Designing a Minibinder for a PadR Family Regulator

How can one small protein complement a surface that mixes aromatic rings, exposed backbone and charges of both signs? This site on PadR, a PadR family transcriptional regulator from Sphaerisporangium, spreads all three across helices, strands and loops. Covering nonpolar surface generally helps a complex form, but polar groups taken out of water need new partners.

The target sequence is: MTSSHDPQLLKGVLSLLLLRLLAERESYGYEVVQRLHETGFVDVLEGTVYPALARLEREGRLATRLVPSPSGPARKYYRLTPDGHRYLRTATDTWNRHVDGVNAVLRRPLPNDPEGTPT

The starting binder, a helical protein of 76 residues, is: DDDDDEDDEEEFLKLWQKYYKKFEKAKNNPNGLKKLLKELEKEAKETDDEEEKDALKAIITQLNDRIAFYYEKEEE

Folding the sequences together gives this model.
């Protein structure tokens, strides 16, 4: 139904968003999910975020540390590694070029559009 | 360069469904959650499949966050 959940588009956007949020401030998994929802990505589930974090850690783009909790188990906090920061910069540039190209095509007027819908 | 992500989501959902019923039974029982956590940690240590290991680690991290949230809720 919803086109906002294209799996390939979501994959690229999700990793970029996670790296960006964690570059701004380290977080643990549940807090990252909350931060995504606050940004407007309310349809992104914990079941999608946690595997993406684990993959980014395995790939060497995130590092983790355990932070003690006063009354419960320690929480795993994520931060970017140097490779993570480099990847974030490159992926952001690539994304912006793709967005510019897609928008250049999508903003062309359609022939026979009754209202000439502006975009 | 991130074209392996769709298999990771499918693997996570399969493993999550396998453990979901155990989690639901134990979610209000910290000792039950700790036992489930130890079971998952053993399986993650023993598997040779990197995608399965990533999925198990993700479930383990989610469980730990839920246990921590449970304790914070009980203390407030």
């Amino acid at each position: 139904m919803t086109s906002s959940h294209d799996p390939q588009l979501l994959k690229g956007v999700l990793s970029l968003l996670l790296l960006r949020l964690l570059a701004e401030r380290e977080s643990y998994g549940y807090e990252v999910v909350q931060r995504l929802h606050e940004t407007g990505f309310v349809d992104v589930l914990e079941g999608t975020v946690y595997p993406a974090l684990a993959r980014l850690e395995r790939e060497g783009r995130l590092a983790t540390r355990l932070v003690p909790s006063p009354s419960g188990p320690a929480r795993k906090y994520y931060r970017l590694t140097p490779d993570g920061h480099r990847y974030l910069r490159t992926a952001t540039d690539t994304w912006n070029r793709h967005v510019d190209g897609v928008n250049a095509v999508l903003r062309r007027p359609l022939p026979n559009d009754p209202e000439g819908t502006p975009t | 360069d991130d074209d392996d992500d769709e298999d990771d989501e499918e693997e996570f959902l399969k493993l999550w469904q396998k453990y979901y019923k155990k989690f639901e039974k134990a979610k209000n029982n910290p000792n039950g959650l700790k036992k489930l956590l130890k079971e998952l940690e053993k399986e993650a240590k023993e598997t040779d499949d990197e995608e399965e290991k990533d999925a198990l680690k993700a479930i383990i991290t989610q469980l730990n966050d839920r246990i921590a949230f449970y304790y914070e809720k009980e203390e407030e």

All structures and outcomes here are computed, and none has been checked by experiment. Each mutant is built from and compared with the best design so far, called the template.

What follows from Asp5→Pro/Asp8→Ala/Ala68→Phe in the starting binder? Predicted affinity is essentially unchanged. In the binder's first helix, Pro5 rests against target Arg55, which Asp5 and Asp8 only grazed. In its third helix, Phe68 keeps alanine's contact with target Arg75 and also reaches Ser69. However, binder Glu72 loses its salt bridge to that arginine, and binder Tyr71 leaves target Ser71 and Gly72. Gains and losses may cancel, and the starting design remains the template.

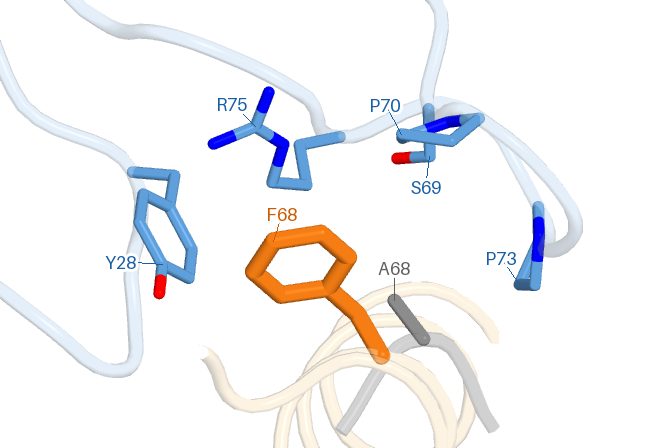
Ala68→Phe is shown with the old side chain in gray, the new one in orange, and target residues including Ser69 and Arg75 in blue. These views use one predicted model apiece and draw its polar contacts as dashes; the text counts only contacts that most of the models share.

How does Ala58→Arg/Arg66→Asn, in the third helix, compare? It is computed to be unfavorable and is set aside. In the template, Ala58 lies against target Tyr50 and Pro51, while Arg66 only brushes target Glu46. The mutant cannot be placed reliably, so its contacts are unknown, but a long, charged arginine plausibly suits those two rings poorly.

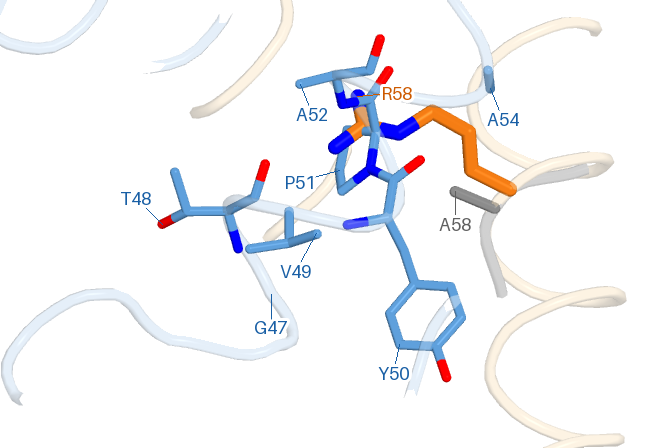
Ala58→Arg is overlaid on the template's pose, near target Tyr50, Pro51 and Ala54.

What happens with the adjacent changes Ala68→Asn/Phe69→Glu? Predicted affinity increases greatly. Alanine touched only target Arg75, whereas Asn68 also hydrogen bonds to target Ser69 and the backbone of Gly72 and Pro73. Phe69 hardly reached the target, but Glu69 forms a salt bridge with target Arg75, hydrogen bonds to Tyr28 and lies against Tyr30. Both changes appear to supply well-matched polar partners, though their shares cannot be separated. This mutant becomes the template.

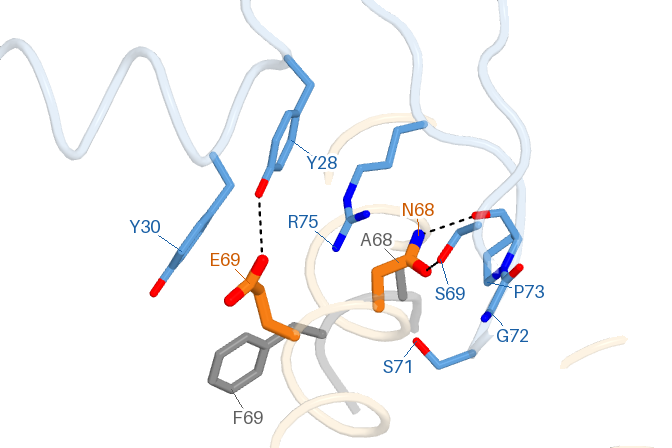
Ala68→Asn/Phe69→Glu is shown with target Tyr28, Tyr30, Ser69, Gly72, Pro73 and Arg75.

What is the effect of Asp5→Trp/Ile67→Tyr/Glu75→Asn? Predicted affinity decreases, so the template stays. Trp5 leans on target Lys11, which aspartate scarcely met, and Tyr67 simply retains isoleucine's contact with target Pro73. In the binder's tail, Asn75 largely gives up glutamate's contact with target Ser71. These small differences do not clearly explain the result.

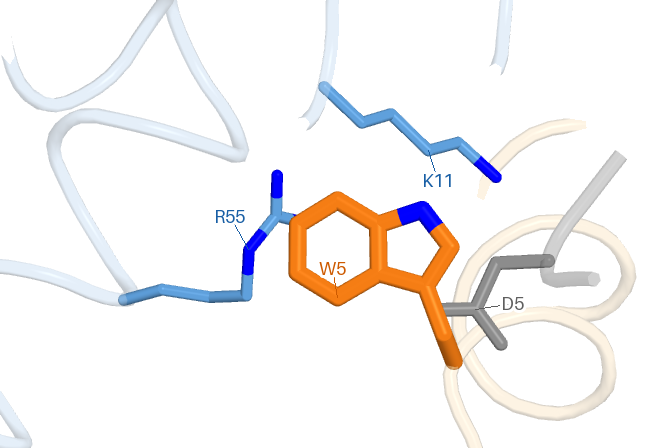
Asp5→Trp is shown near target Lys11 and Arg55.

Where does Leu13→Met/Asp54→Glu/Asn68→Phe lead? The combination is computed to be favorable, and all three changes carry forward. Met13 gives up leucine's contacts with target Leu45 and Gly47, Glu54 preserves the salt bridge to target Arg58, and Phe68 trades asparagine's hydrogen bonds for packing against target Tyr28, Ser69 and Arg75. The binder also shifts: its Ala58 leaves target Tyr50 and Pro51, while its Trp16 settles on target Gly47 and Tyr50 and hydrogen bonds to the glycine backbone. That newly engaged tryptophan may outweigh the losses.

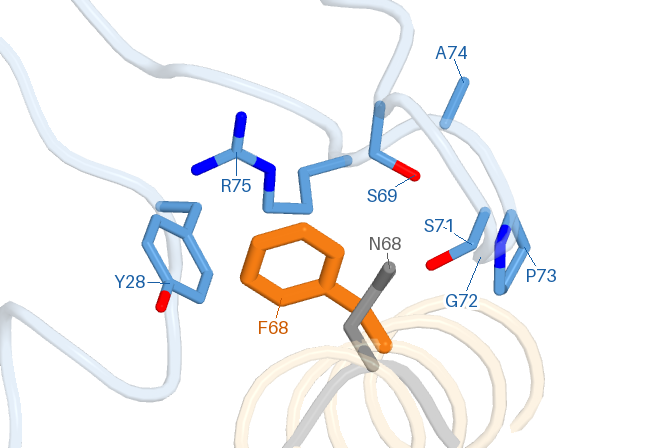
Asn68→Phe is shown among target Tyr28, Ser69, Pro73 and Arg75.

How does the design respond to Phe12→Leu/Trp16→Phe/Glu75→Ala? Its predicted affinity decreases, and the changes are dropped. Phe16 still covers target Gly47, Tyr50 and Pro51, but it lacks the indole NH that bonded to the glycine backbone. Leu12 keeps little of phenylalanine's contact with target Pro51, Ala75 loses a marginal touch on target Ser71, and binder Tyr20 leaves target Gly47. The missing hydrogen bond and thinner packing along the first helix probably both contribute.

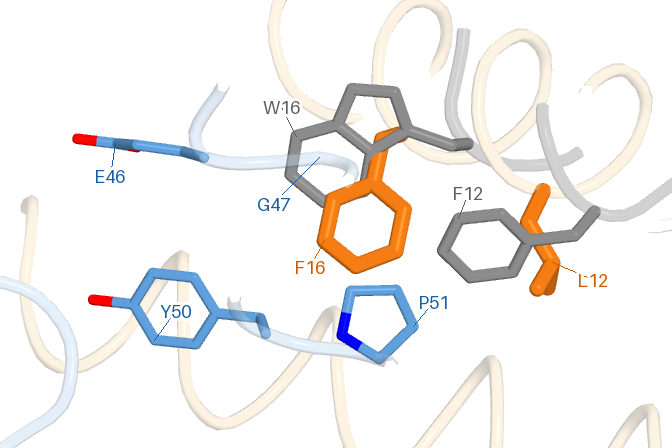
Phe12→Leu/Trp16→Phe is shown by target Gly47, Tyr50 and Pro51, with the template overlaid on the new pose.

What comes of Glu9→Leu/Arg66→Gly/Tyr71→Arg? The set is computed to be strongly unfavorable and is not kept. No dependable bound arrangement emerges. In the template, Arg66 pairs with target Glu46, Tyr71 rests on target Ser71 and Gly72, and Glu9 just reaches target Arg55. Glycine removes the ion pair and may loosen the third helix, although the other changes could also matter.

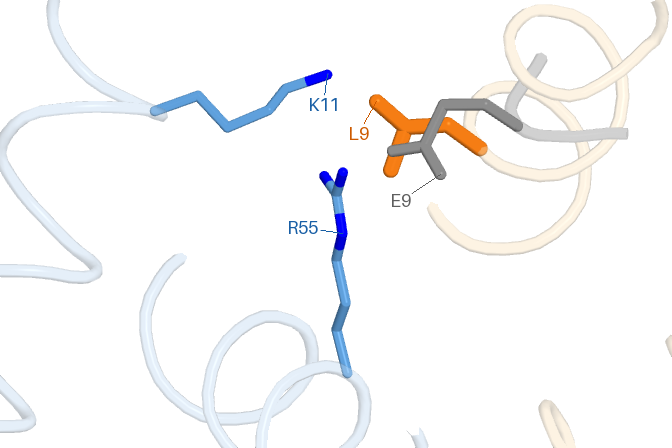
Glu9→Leu is overlaid on the template's pose, near target Lys11 and Arg55.

What does Leu56→Ser/Gln62→Leu do in the third helix? Predicted affinity increases, giving a new template. Binder position 56 makes no lasting target contact in either form. Gln62 hydrogen bonded to target Glu46 and touched Tyr50, while Leu62 packs against both. Binder Tyr20 also gains contact with target Glu46, and binder Arg66 with target Tyr30. Broader packing seems to repay the lost hydrogen bond, though an indirect effect of Ser56 is possible.

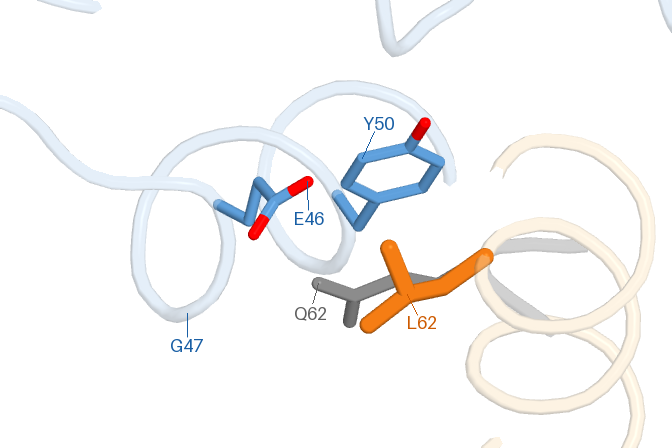
Gln62→Leu is shown with target Glu46, Gly47 and Tyr50.

How does Glu9→Ser/Phe12→His/Tyr71→Phe fare? Predicted affinity decreases sharply, and the template stands. There, Glu9 forms salt bridges with target Arg55 and Arg58, Phe12 covers target Pro51, and Tyr71 lies along the target loop from Ser71 to Pro73. None of the replacements holds a steady contact, and binder Trp16 loses its hydrogen bond as well. Renewed packing by binder Ala58 apparently cannot offset such widespread losses.

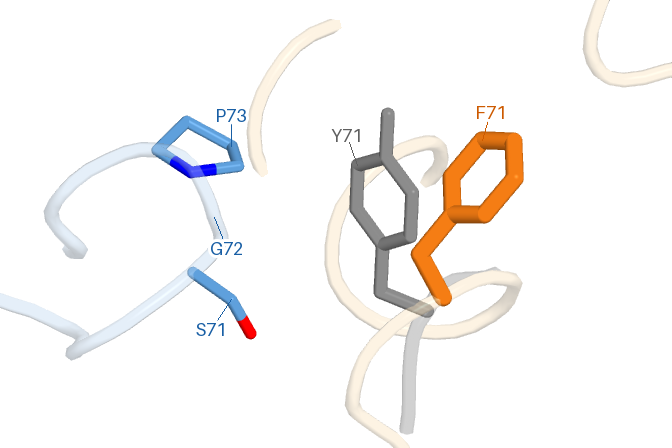
Tyr71→Phe is shown beside target Ser71, Gly72 and Pro73.

What results from Glu9→Asp/Asp65→Ile? This pair is computed to be highly unfavorable and is discarded. The template's Asp65, in the third helix, sits against target Tyr28 and Tyr50 and hydrogen bonds to Tyr50 and the Gly29 backbone. An isoleucine side chain can make neither bond, and the shorter Asp9 may struggle to reach the target arginines. Both explanations are tentative, since the mutant's position on the target is unresolved.

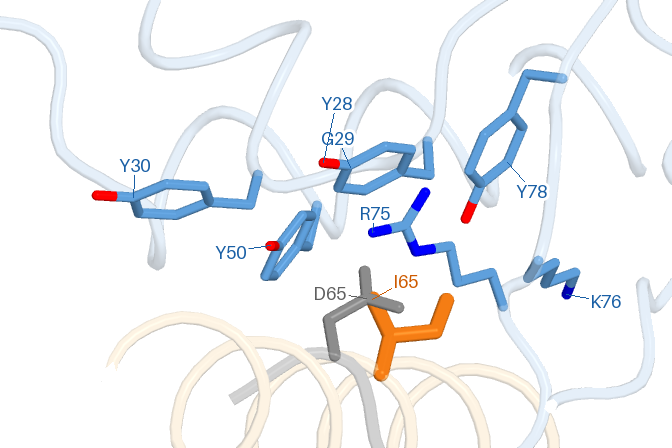
Asp65→Ile is shown among target Tyr28, Gly29, Tyr30 and Tyr50.

And what of Phe12→Met/Asp65→Tyr/Glu69→Leu? A large decrease in predicted affinity leaves the template in place. Again there is no trustworthy model of the complex. The changes remove the ring that touched target Pro51 and both carboxylates serving the target's Tyr28, Gly29 and Tyr50. Tyrosine can hydrogen bond, but it is probably too bulky to take aspartate's place.

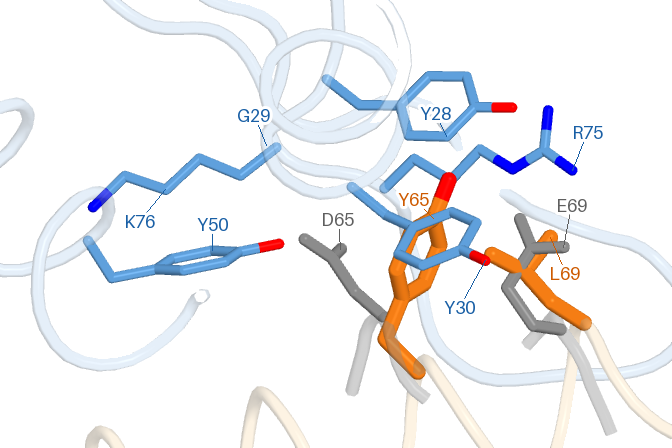
Asp65→Tyr/Glu69→Leu is shown with target Tyr28, Gly29, Tyr30, Tyr50 and Arg75.

What is the outcome of Glu54→Ser/Asp65→Leu/Arg66→Leu? It is computed to be very unfavorable, and nothing carries forward. Ser54 loses a faint contact with target Arg58. Leu65 touches target Tyr50 and Lys76 without aspartate's hydrogen bonds, and Leu66 touches target Glu46 and Tyr50 without arginine's salt bridge. The binder moves, gaining contacts through its Glu69 and Lys73 but disengaging its Phe12 and Thr61. Nonpolar contact seems a poor substitute for these particular polar pairings.

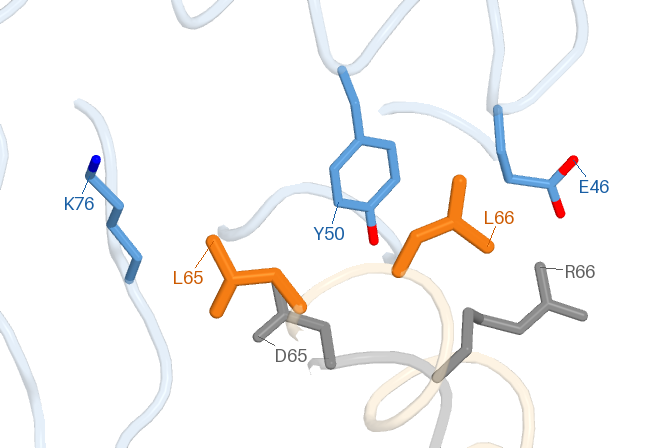
Asp65→Leu/Arg66→Leu is shown by target Glu46, Tyr50 and Lys76, with the template overlaid on the new pose.

How does Glu51→Tyr/Tyr71→Asp affect the design? Predicted affinity stays about level, and the template is retained. Tyr51 loses glutamate's salt bridge to target Arg58, but binder Glu54 takes up that pairing, which may compensate. Asp71 only skims the target loop that tyrosine lay against, suggesting that a ring is dispensable here.

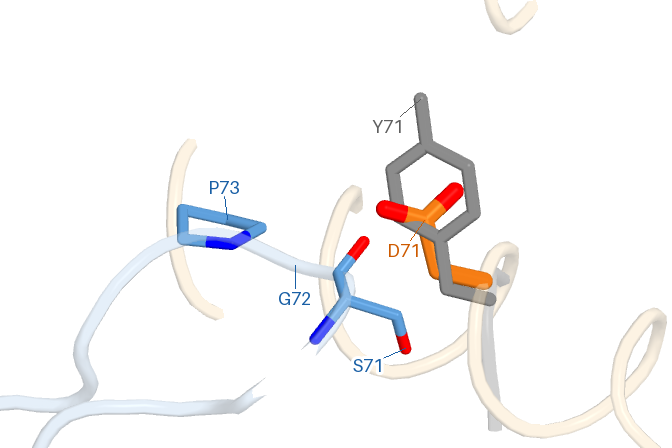
Tyr71→Asp is shown beside target Ser71, Gly72 and Pro73.

What happens when the third helix receives Ala58→Leu/Ile59→Met/Asn64→Ala? Predicted affinity increases, and the mutant becomes the template. Where Ala58 made only glancing contact, Leu58 fits against target Tyr50, Pro51 and Ala54. Binder position 59 stays out of the interface, and Ala64 keeps asparagine's contact with target Pro73. Elsewhere, some packing is gained on target Tyr28 and Tyr30 and some lost on Glu46, Tyr50 and Pro51. Leucine filling a nonpolar space is a plausible, though not isolated, cause, and its lack of charge may explain the contrast with arginine at this position.

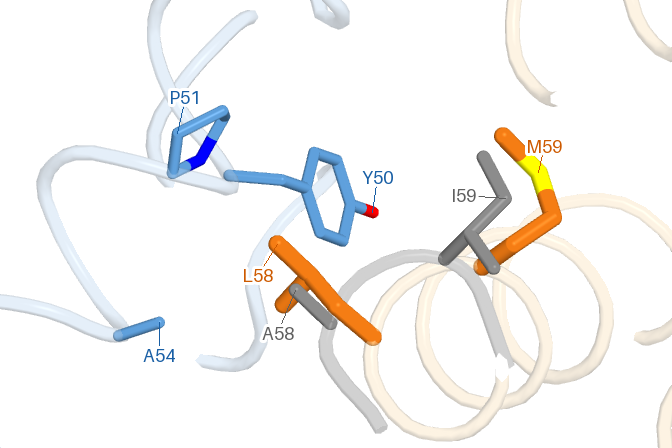
Ala58→Leu/Ile59→Met is shown with target Tyr50, Pro51 and Ala54.

How does Leu62→Lys/Tyr71→Trp compare? The pair is computed to be unfavorable and is left behind. Lys62 keeps leucine's contact with target Tyr50 and adds a salt bridge to Glu46, while Trp71 touches target Ser71 as tyrosine did. Yet binder Tyr20, Thr61 and Arg66 lose packing against target Glu46, Tyr50 and Tyr30, respectively. The added ion pair may be worth less than the surrounding fit.

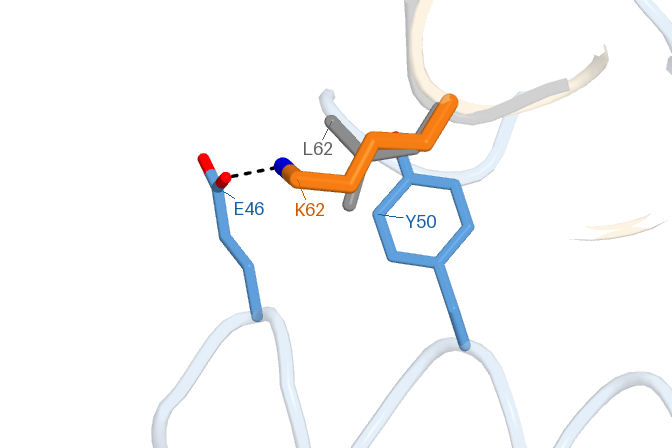
Leu62→Lys is shown with target Glu46 and Tyr50.

What follows from Glu9→Tyr/Ile67→Thr? Predicted affinity decreases, so the template holds. Neutral Tyr9 merely grazes target Arg55, where glutamate paired with both Arg55 and Arg58. Binder position 67 remains at the fringe of the target loop, and binder Phe68 loses contact with target Tyr28. The lost charge pairing is the likeliest cause.

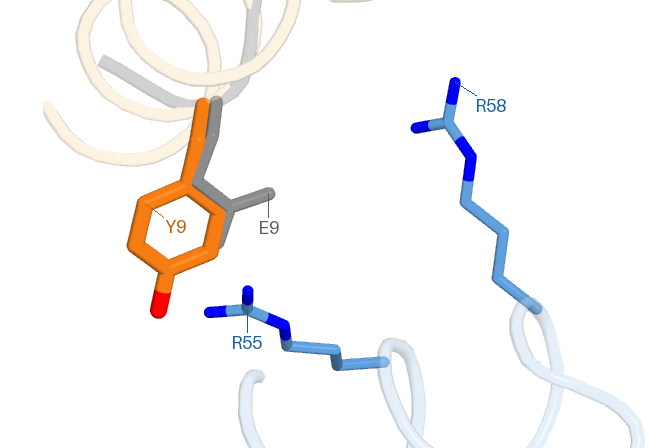
Glu9→Tyr is shown with target Arg55 and Arg58.

The best design overall is therefore the template formed by Ala58→Leu/Ile59→Met/Asn64→Ala. It also carries Leu13→Met/Asp54→Glu/Leu56→Ser/Gln62→Leu/Ala68→Phe/Phe69→Glu relative to the start. Its predicted affinity is far above that of the starting binder, and its interface is modelled with confidence.

Its sequence is: DDDDDEDDEEEFMKLWQKYYKKFEKAKNNPNGLKKLLKELEKEAKETDDEEEKEASKLMITLLADRIFEYYEKEEE

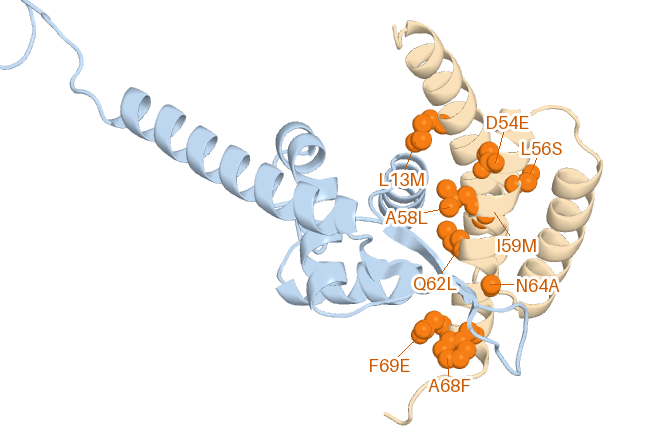
The whole final complex shows the target in pale blue and the binder in pale orange, with side chains that differ from the start as orange spheres.

What, then, does this target want from a binder? Because the changes come in groups, preferences at single positions are inferences. The predictions favor a polar anchor on the binder's third helix: Asp65 bonding to target Tyr50 and the backbone of Gly29 and Tyr30, Glu69 bonding to target Tyr28, and Arg66 pairing with target Glu46. Beside it, they favor uncharged packing around target Tyr50 and Pro51, supplied by binder Leu58, Thr61 and Leu62. On the first helix, they favor Trp16 and Tyr20, aromatic side chains that hydrogen bond to the backbone of target Gly47, and Glu9, an acid long enough to reach target Arg55 and Arg58.

Binder position 68 appears to accept either asparagine's hydrogen bonds or phenylalanine's packing, and position 71 need not be aromatic. The predictions favor avoiding positive charge at binder positions 58 and 62, hydrophobic or bulky replacements for Asp65, and changes that strip the charge from Glu9 or Arg66 or the hydrogen bond donor from Trp16.